Target: the bacterial stress-response A/B barrel domain-containing protein, with sequence MIRHIVMVKLPQEIRAEAVEAIEAGMAPLPGKLSEIKYMDVGANISSSPKAHDLAIVLDFEDEAGLGVFAADPDHKEVVSYIRSRAESISIVDYVL

Starting antibody Fv, its heavy chain (HC) and light chain (LC) each numbered sequentially: VH: EVQLEQSGAELMKPGASVKISCKATGYTFTGLPIEWIKQRPGHSLEWIGEIFFRSGVAYYNEKVKGKVTFTADASSNTAYMQLSSLTSEDSAVYYCAREPLYYAYWGQGTTLTVSS VL: DIELTQSPATLSVTPGDSVSLSCRASQSIDDFIHWYQQKSHESPRLLIKYNNSLESGIPSRFSGSGSGTDFTLSINSVETEDFGVYFCQQELELPYTFGGGTKLDIK

Modelled complex:
Amino acid sequence: MIRHIVMVKLPQEIRAEAVEAIEAGMAPLPGKLSEIKYMDVGANISSSPKAHDLAIVLDFEDEAGLGVFAADPDHKEVVSYIRSRAESISIVDYVL
Amino acid sequence: EVQLEQSGAELMKPGASVKISCKATGYTFTGLPIEWIKQRPGHSLEWIGEIFFRSGVAYYNEKVKGKVTFTADASSNTAYMQLSSLTSEDSAVYYCAREPLYYAYWGQGTTLTVSS
Amino acid sequence: DIELTQSPATLSVTPGDSVSLSCRASQSIDDFIHWYQQKSHESPRLLIKYNNSLESGIPSRFSGSGSGTDFTLSINSVETEDFGVYFCQQELELPYTFGGGTKLDIK
């Protein structure tokens, strides 16, 4: 089992709208992609200056499942949205 | 069903200002901005920028700095683009479109003609 | 800004021919490229998203290929309704940019 974690930091002025758009874009993916064994998308509640604004957590059985997710065009739309507007994107993958 | 309906064609004189509207129907806002795209006759498409409805935040292509101002009215689901100090270079079809998650949704275009 | 260069500018073909339209990016855009068709007096119509994903309702004779900086739109057995202008667009970073277009004409 592989856990894929993404943390996103967004410009303050678009934060609420961008978090909503990212959540909406991610929401249908588990119903489309059986490779996603778990998904959670969470908005930050911390006031820390080190905090990111949103985290995306996904579980896949193996690297092949992660690859199917990475190649999915509906997922890529969310990636493009994030890459074009985010101040920072941090990613970690690890074995459960 | 999502539709983007733009205001009608405009015939303007040099030096004037014009305001073009784009009304979104058939959906609620999802935090996605409205994109604006320019196409001069015989030319390619040019991204002008985008506006977020609730915050009113706008991002502009540097090429249109000082020419274009975006506004939005979330209560009417309508985005606006104002062009100032019109010249013949502003004669084009202007499209509104939905941000990348839904780039399949384009307005019908608004033709602007700037002529003496 | 990421520049997209399309070639050829014009391509004249007979219905039934197969064609390839080129789009080259000034830097890698991975597969964040879209292809549009535009007919006279119409809004652009999305054909292919993210290099090789066919949009719903688009005929399977359209396909996309390539990676990084070099991309191709292929039309297998051109039909009369396929004549028009084709644009590529990058969606990797702002400002989004479009290629200059390839006009597909009837011979």
């Amino acid at each position: 089992m592989i856990r894929h974690i993404v943390m996103v930091k967004l410009p303050q002025e678009i934060r609420a709208e961008a978090v909503e758009a990212i959540e909406a874009g991610m929401a249908p993916l588990p119903g489309k992609l059986s490779e996603i064994k778990y998904m959670d998308v969470g908005a930050n509640i911390s006031s820390s200056p080190k905090a990111h604004d949103l985290a995306i957590v996904l579980d896949f059985e193996d690297e092949a499942g992660l690859g199917v997710f990475a190649a999915d065009p509906d997922h890529k739309e969310v990636v493009s949205y994030i890459r074009s507007r985010a101040e920072s994107i941090s990613i970690v993958d690890y074995v459960l | 069903e999502v539709q983007l309906e733009q205001s009608g064609a405009e015939l303007m004189k040099p030096g004037a200002s014009v305001k073009i509207s784009c009304k979104a129907t058939g959906y609620t806002f999802t935090g996605l901005p409205i994109e604006w795209i320019k196409q001069r006759p015989g030319h390619s498409l040019e991204w002008i920028g985008e506006i977020f409805f609730r915050s009113g935040v706008a991002y502009y292509n540097e090429k249109v700095k000082g020419k274009v101002t975006f506004t939005a009215d979330a209560s009417s689901n309508t985005a606006y683009m104002q062009l100032s100090s019109l010249t013949s270079e502003d004669s084009a079809v202007y499209y509104c479109a939905r941000e990348p998650l839904y780039y399949a949704y384009w307005g019908q275009g608004t033709t602007l003609t700037v002529s003496s | 800004d990421i520049e997209l260069t399309q070639s050829p500018a014009t391509l004249s073909v007979t219905p039934g021919d197969s064609v390839s339209l080129s789009c080259r990016a000034s830097q890698s855009i991975d597969d964040f490229i879209h292809w549009y068709q535009q007919k006279s007096h119409e809004s652009p119509r999305l054909l292919i998203k993210y290099n090789n994903s066919l949009e719903s309702g688009i005929p399977s004779r359209f396909s996309g290929s390539g990676s990084g900086t070099d991309f191709t739109l292929s039309i297998n057995s051109v039909e009369t309704e396929d004549f028009g202008v084709y644009f590529c667009q990058q969606e990797l970073e702002l400002p989004y940019t479009f290629g200059g277009g390839t006009k597909l004409d009837i011979k």

All structures here are generated by a model, and their binding outcomes are predicted by scoring, not measured.

## Round 1

HC Glu35 (CDR-H1) and LC Asp30 (CDR-L1) form salt bridges with the target's Arg85 and Arg83, respectively. What do HC E35A and LC D30P do?

Result: Computed binding goes down, so the starting design remains the reference. Neither new residue keeps a steady contact, and LC Tyr96 loses its hydrogen bond to Arg85. The target's arginines probably favor acidic partners.

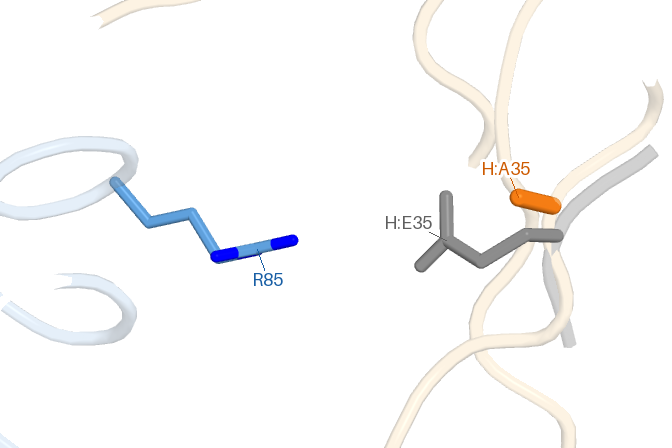
HC E35A near target Arg85, with the old side chain gray, the new one orange and target residues blue. Here and below, any dashes link polar atoms that lie close in one sampled model; the description keeps to bonds found in a majority of the models.

## Round 2

In CDR-H3, HC Glu99 also pairs with target Arg85, while HC Pro100 grazes Glu77. How do HC E99I and P100T fare?

Result: The score is about level, and the reference stays. HC Ile99 has no lasting contact, but HC Thr100 rests against target Tyr81. Either this salt bridge matters little or the new packing offsets its loss.

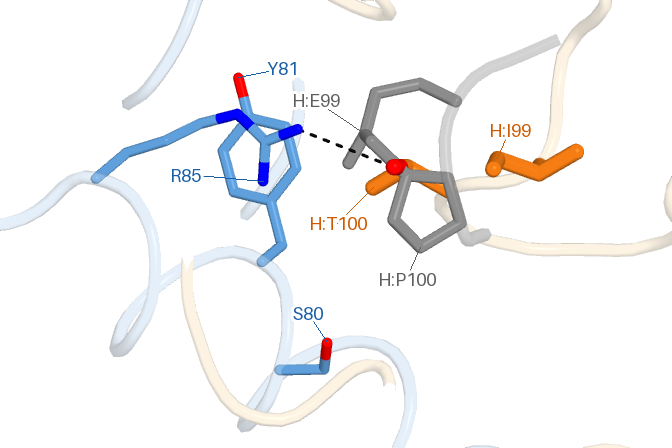
HC P100T and E99I with target Ser80, Tyr81 and Arg85.

## Round 3

HC E99R reverses the charge facing target Arg85, and LC D31S (CDR-L1) removes an aspartate paired with Lys76. What follows?

Result: The edits are expected to enhance affinity, and both enter the reference. HC Arg99 forms a salt bridge with target Glu77, hydrogen-bonds to its backbone and to Ser80, and packs against Tyr81. LC Ser31 hydrogen-bonds to Lys76. Arginine's reach along this helix plausibly outweighs repulsion from Arg85.

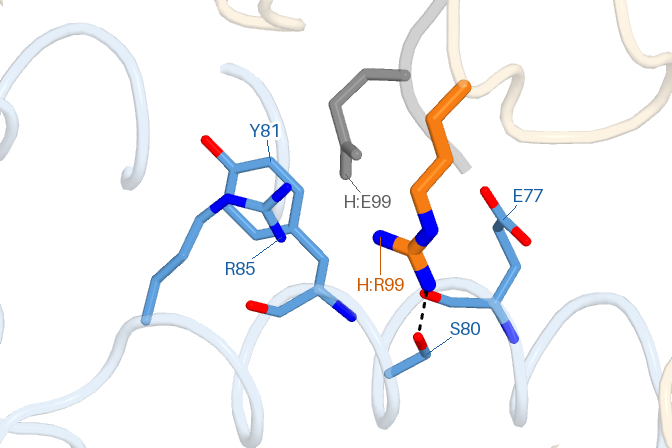
HC E99R with target Glu77, Ser80, Tyr81 and Arg85.

## Round 4

HC Glu50 (CDR-H2) pairs with target Arg85; LC Leu92 (CDR-L3) lies against Arg83 and bonds to Ser84 through its backbone. What about HC E50I with LC L92F?

Result: This is expected to be a far weaker binder and is dropped. The model finds no reliable pose, so blaming the missing acid beside Arg85 is only an inference.

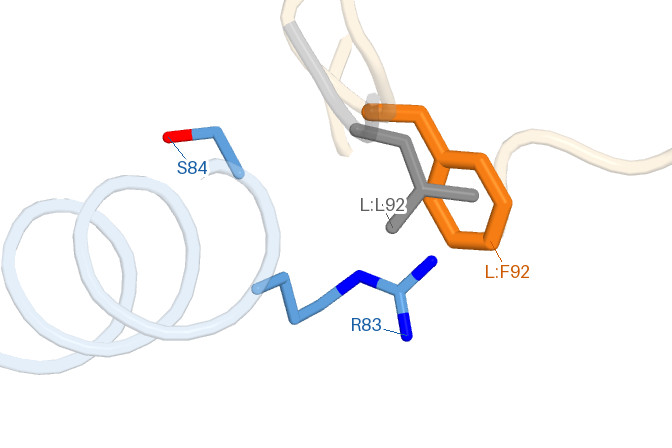
LC L92F with target Arg83 and Ser84.

## Round 5

HC Phe52 (CDR-H2) packs against target Ile14 and Glu17, and HC Leu101 (CDR-H3) against Gly25 and Glu77. What comes of HC F52Y and L101T?

Result: Computed binding goes up, making this the reference. HC Tyr52 keeps the ring's packing and adds hydrogen bonds to Tyr81 and Arg85, while HC Thr101 still touches Glu77. The added hydroxyl on the ring is a likely contributor.

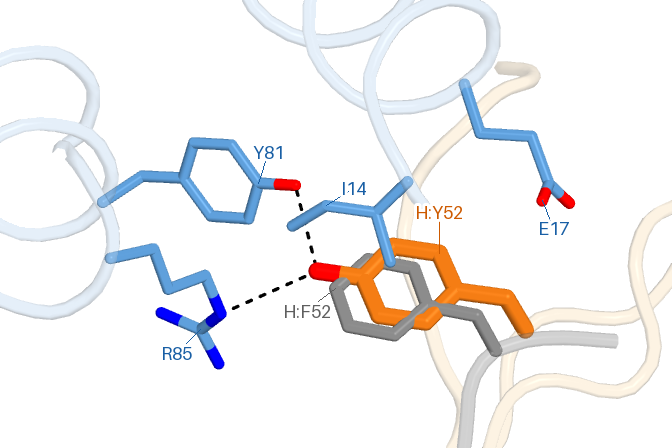
HC F52Y with target Ile14, Glu17, Tyr81 and Arg85.

## Round 6

HC Thr30 (CDR-H1) hydrogen-bonds to target Glu20, and LC Leu92 leans on Arg83. How does HC T30L with LC L92D compare?

Result: It is inferior by the score and is set aside. HC Leu30 shifts to target Ala21 and Ala24, and LC Asp92 gains a salt bridge to Arg83. These gains may not repay the lost Glu20 bond and leucine packing.

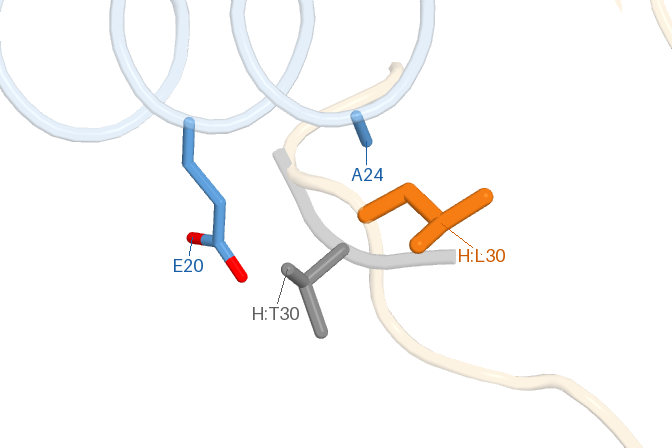
HC T30L with target Glu20 and Ala24.

## Round 7

HC Tyr52 links target Ile14, Glu17, Tyr81 and Arg85, and LC Ser53 (CDR-L2) touches Pro73. What happens with HC Y52R and LC S53N?

Result: Computed binding falls sharply, and the reference holds. No dependable pose emerges to explain it, though replacing the ring with a positive charge beside Arg85 could be costly.

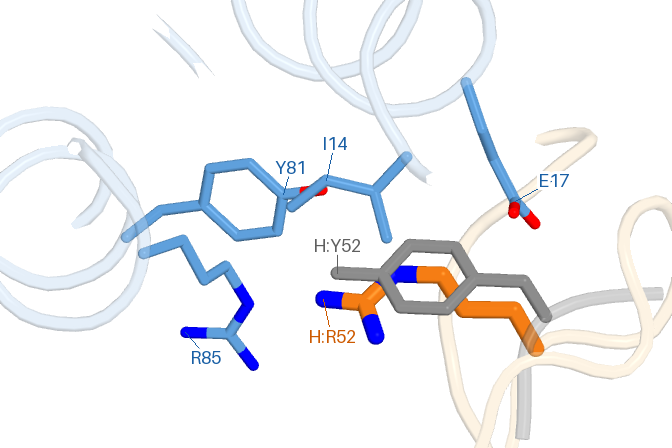
HC Y52R with target Ile14, Glu17, Tyr81 and Arg85.

## Round 8

HC Y52W enlarges that same ring, while HC R54D (CDR-H2) replaces an arginine touching target Glu17 and paired with Glu20. What is their effect?

Result: They are expected to reduce affinity greatly and are discarded. HC Trp52 packs but lacks tyrosine's hydrogen bonds. HC Asp54 loses the salt bridge and sits close to Glu17, where like charges probably repel.

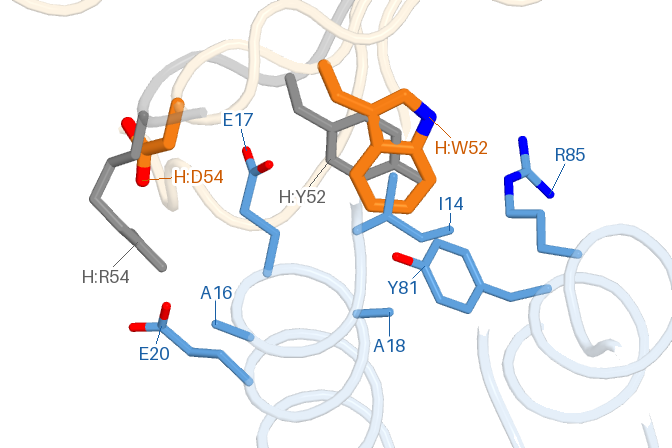
HC Y52W and R54D with target residues including Ile14, Glu17, Glu20, Tyr81 and Arg85.

## Round 9

HC Arg99 spans target Glu77, Ser80 and Tyr81, and LC Tyr96 (CDR-L3) hydrogen-bonds to Arg85. Where do HC R99G and LC Y96F lead?

Result: The design is far inferior by the score, leaving the reference unchanged. HC Gly99 holds no steady contact, and LC Phe96 only packs against Ser84. HC Pro100 moves in on Tyr81 and Arg85, apparently too little to replace the lost polar bonds.

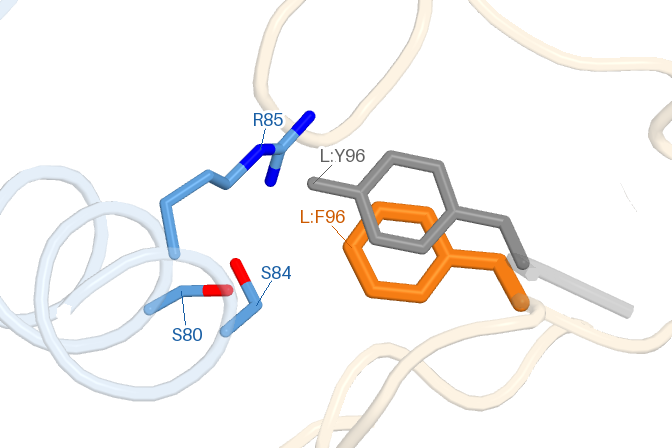
LC Y96F with target Ser80, Ser84 and Arg85.

## Round 10

LC Tyr50 (CDR-L2) covers target Pro73, Lys76 and Glu77, while LC Leu92 meets Arg83. What do LC Y50P and L92Y change?

Result: Computed binding barely moves, and neither edit is kept. LC Pro50 gives up Pro73, but LC Tyr92 hydrogen-bonds to Arg83 and LC His34 to Glu77. Gains and losses may cancel.

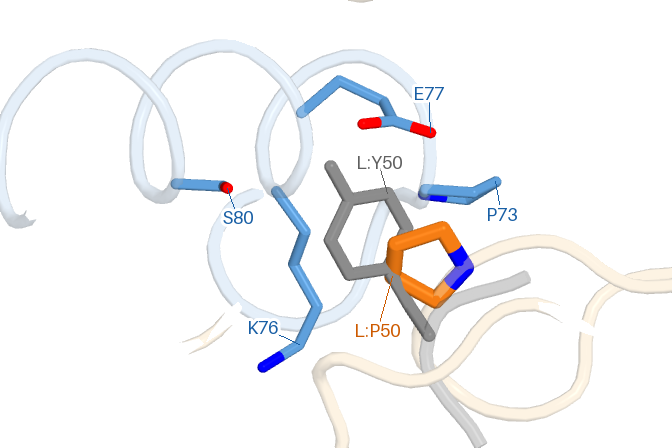
LC Y50P with target Pro73, Lys76, Glu77 and Ser80.

## Round 11

HC Ser55 (CDR-H2) bonds to target Glu17 through both backbone and side chain, and LC Ser53 touches Pro73. How do HC S55V and LC S53M fare?

Result: A weaker binder is expected, so the reference stands. LC Met53 still meets Pro73, but HC Val55 only packs against Glu17. That carboxylate seems to prefer hydrogen-bond donors, even though HC Arg54 now pairs with it.

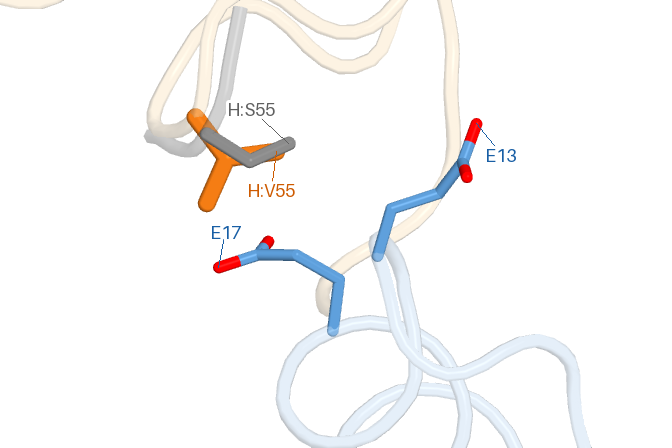
HC S55V with target Glu13 and Glu17.

## Round 12

HC Gly31 (CDR-H1) brushes target Glu17, Glu20, Ala21 and Tyr81, and LC Asp30 pairs with Arg83. What follows from HC G31D and LC D30N?

Result: Computed binding drops steeply, and both are dropped. Without a trustworthy pose, the cause is uncertain: an acid may be unwelcome near the target's glutamates, and asparagine cannot form the Arg83 salt bridge.

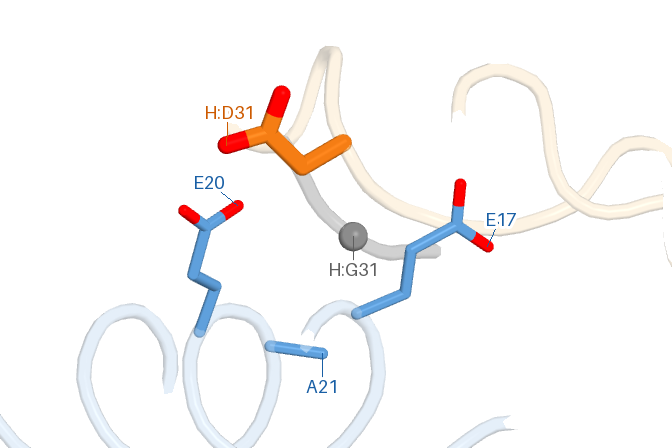
HC G31D with target Glu17, Glu20 and Ala21.

## Round 13

HC Leu32 (CDR-H1) packs against target Ala21 and Tyr81, and HC Arg99 reaches Glu77, Ser80 and Tyr81. What about HC L32Y with R99G?

Result: The pair is expected to reduce affinity greatly and is not kept. HC Tyr32 retains only Tyr81, and HC Gly99 again lacks steady contact. Large losses in both R99G rounds point to the arginine, though neither isolates it.

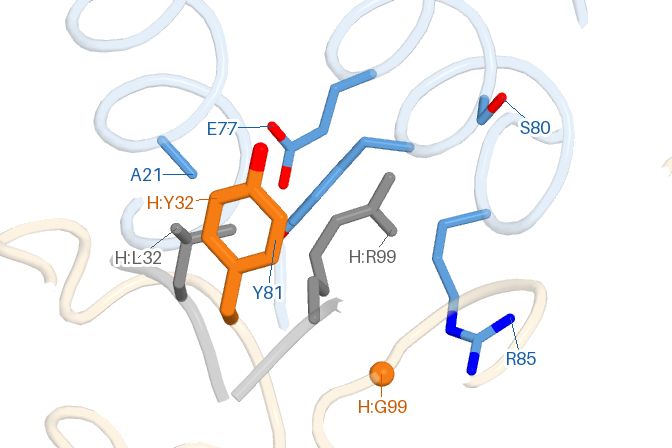
HC L32Y and R99G with target Ala21, Glu77, Ser80, Tyr81 and Arg85.

## Round 14

HC Tyr59 (CDR-H2) hydrogen-bonds to target Glu13 and packs against Ile14; LC Glu91 (CDR-L3) hydrogen-bonds to Ser80. How do HC Y59Q and LC E91Y compare?

Result: They are inferior by the score, so the reference stays. HC Gln59 leaves the target's loop and only grazes Arg85. LC Tyr91 packs against Glu77 and Ser80 but loses the side-chain hydrogen bond. Either loss could be responsible.

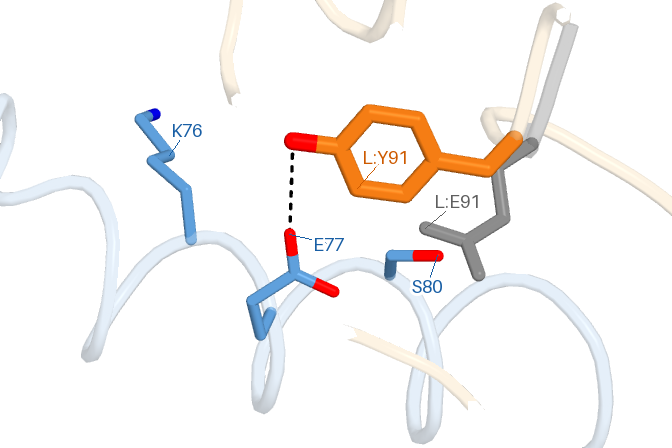
LC E91Y with target Lys76, Glu77 and Ser80.

## Round 15

HC Tyr102 (CDR-H3) packs against target Glu77 and bonds to it through its backbone, while LC Glu91 holds Ser80. What do HC Y102P and LC E91S do?

Result: This is expected to be a stronger binder and becomes the reference. LC Ser91 preserves the Ser80 bonds. HC Pro102 hardly meets Glu77, but HC Pro100 now does, and HC Thr30 settles against Ala21 and Ala24. Removing an acid near Glu77 or stiffening the loop might help; the contacts alone do not decide.

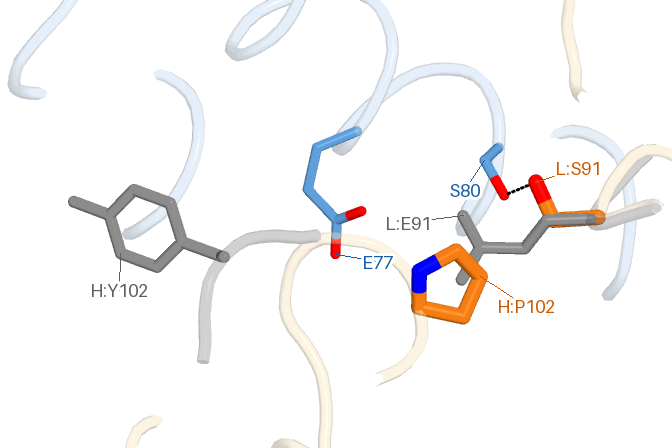
HC Y102P and LC E91S with target Glu77 and Ser80, the old binder overlaid on the new pose.

## Round 16

HC Tyr52 hydrogen-bonds to target Tyr81 and Arg85, and LC Leu94 (CDR-L3) rests on Arg85. What happens with HC Y52W and LC L94D?

Result: Computed binding goes down, and the reference holds. HC Trp52 reaches target Ala18 but again lacks the hydrogen bonds. LC Asp94 pairs with Arg85 while HC Glu35 lets go, so the new salt bridge may merely replace an old one.

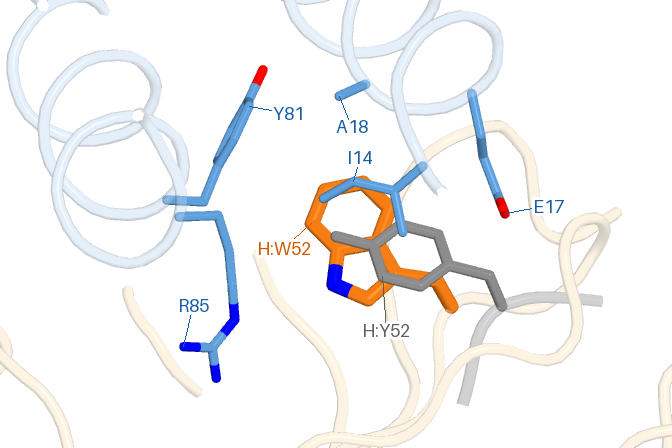
HC Y52W with target Ile14, Glu17, Ala18, Tyr81 and Arg85.

## Round 17

LC Tyr50 now covers target Pro73, Lys76, Glu77 and Ser80 and hydrogen-bonds to Glu77; LC Leu92 touches Arg83. What comes of LC Y50L and L92F?

Result: Reduced affinity is expected, and the edits are set aside. LC Phe92 keeps Arg83, but LC Leu50 reaches only Pro73 and Lys76. Lost coverage may contribute, as may the loss of HC Tyr52's bond to Arg85.

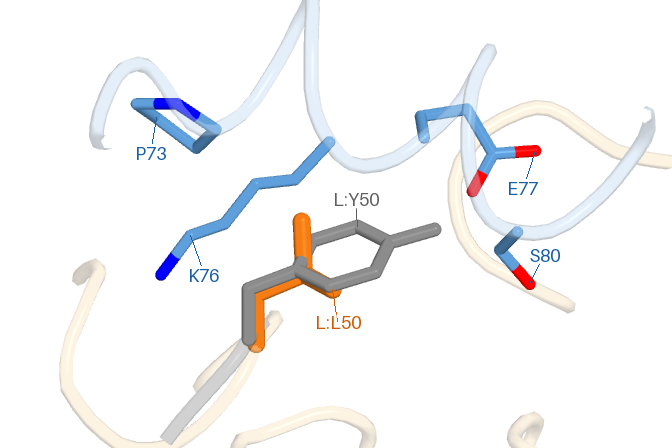
LC Y50L with target Pro73, Lys76, Glu77 and Ser80.

## Round 18

LC Ser31 hydrogen-bonds to target Lys76, and LC Tyr50 to Glu77. How do LC S31Y and Y50F fare?

Result: The score is essentially unchanged, and the reference stays. LC Tyr31 packs against Lys76, and LC Phe50 keeps tyrosine's packing, suggesting that these two hydrogen bonds are replaceable.

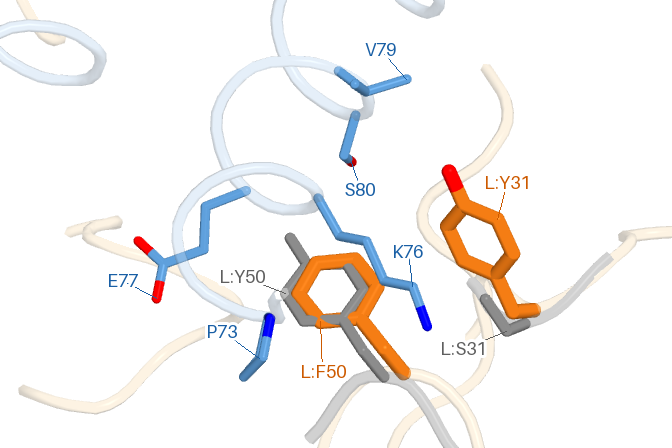
LC Y50F and S31Y with target Pro73, Lys76, Glu77, Val79 and Ser80.

## What the predictions favor

The best design comes from round 15 and carries HC F52Y, E99R, L101T and Y102P with LC D31S and E91S. It has a confidently modelled interface and is expected to be a far stronger binder than the start.

Its sequence is VH: EVQLEQSGAELMKPGASVKISCKATGYTFTGLPIEWIKQRPGHSLEWIGEIYFRSGVAYYNEKVKGKVTFTADASSNTAYMQLSSLTSEDSAVYYCARRPTPYAYWGQGTTLTVSS VL: DIELTQSPATLSVTPGDSVSLSCRASQSIDSFIHWYQQKSHESPRLLIKYNNSLESGIPSRFSGSGSGTDFTLSINSVETEDFGVYFCQQSLELPYTFGGGTKLDIK

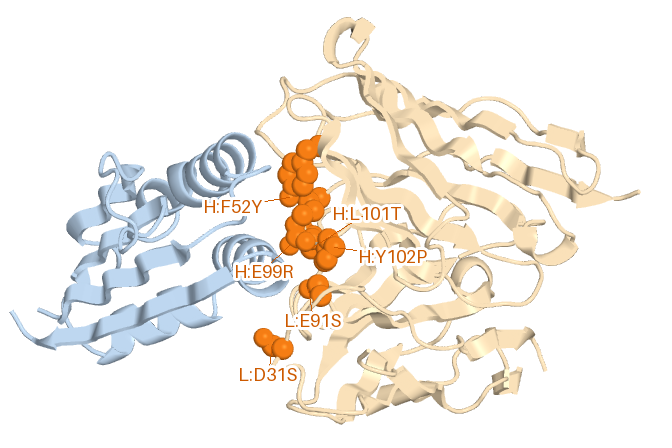
The final complex, with the target pale blue, the binder pale orange and side chains that differ from the start as orange spheres.

Because edits come in pairs, single-position preferences are inferences. Around target Arg85, the predictions favor acids at HC 35 and 50 and tyrosine hydroxyls at HC 52 and LC 96. Along Glu77, Ser80 and Tyr81, they favor arginine at HC 99 and a small hydrogen-bonding residue at LC 91. Target Glu17 and Glu20 suit donors and positive charge, supplied by HC Arg54 and Ser55. HC Tyr59 covers Ile14, HC Leu32 fits against Ala21 and Tyr81, and a ring at LC 50 covers Pro73 through Ser80, though proline ties when paired with LC Tyr92.

The predictions disfavor acids at HC 31 and 54 near the target's glutamates, glycine at HC 99, tryptophan or arginine at HC 52, and removing the acids at HC 35, HC 50 or LC 30. An added salt bridge or a larger side chain does not reliably improve computed binding when it displaces existing contacts.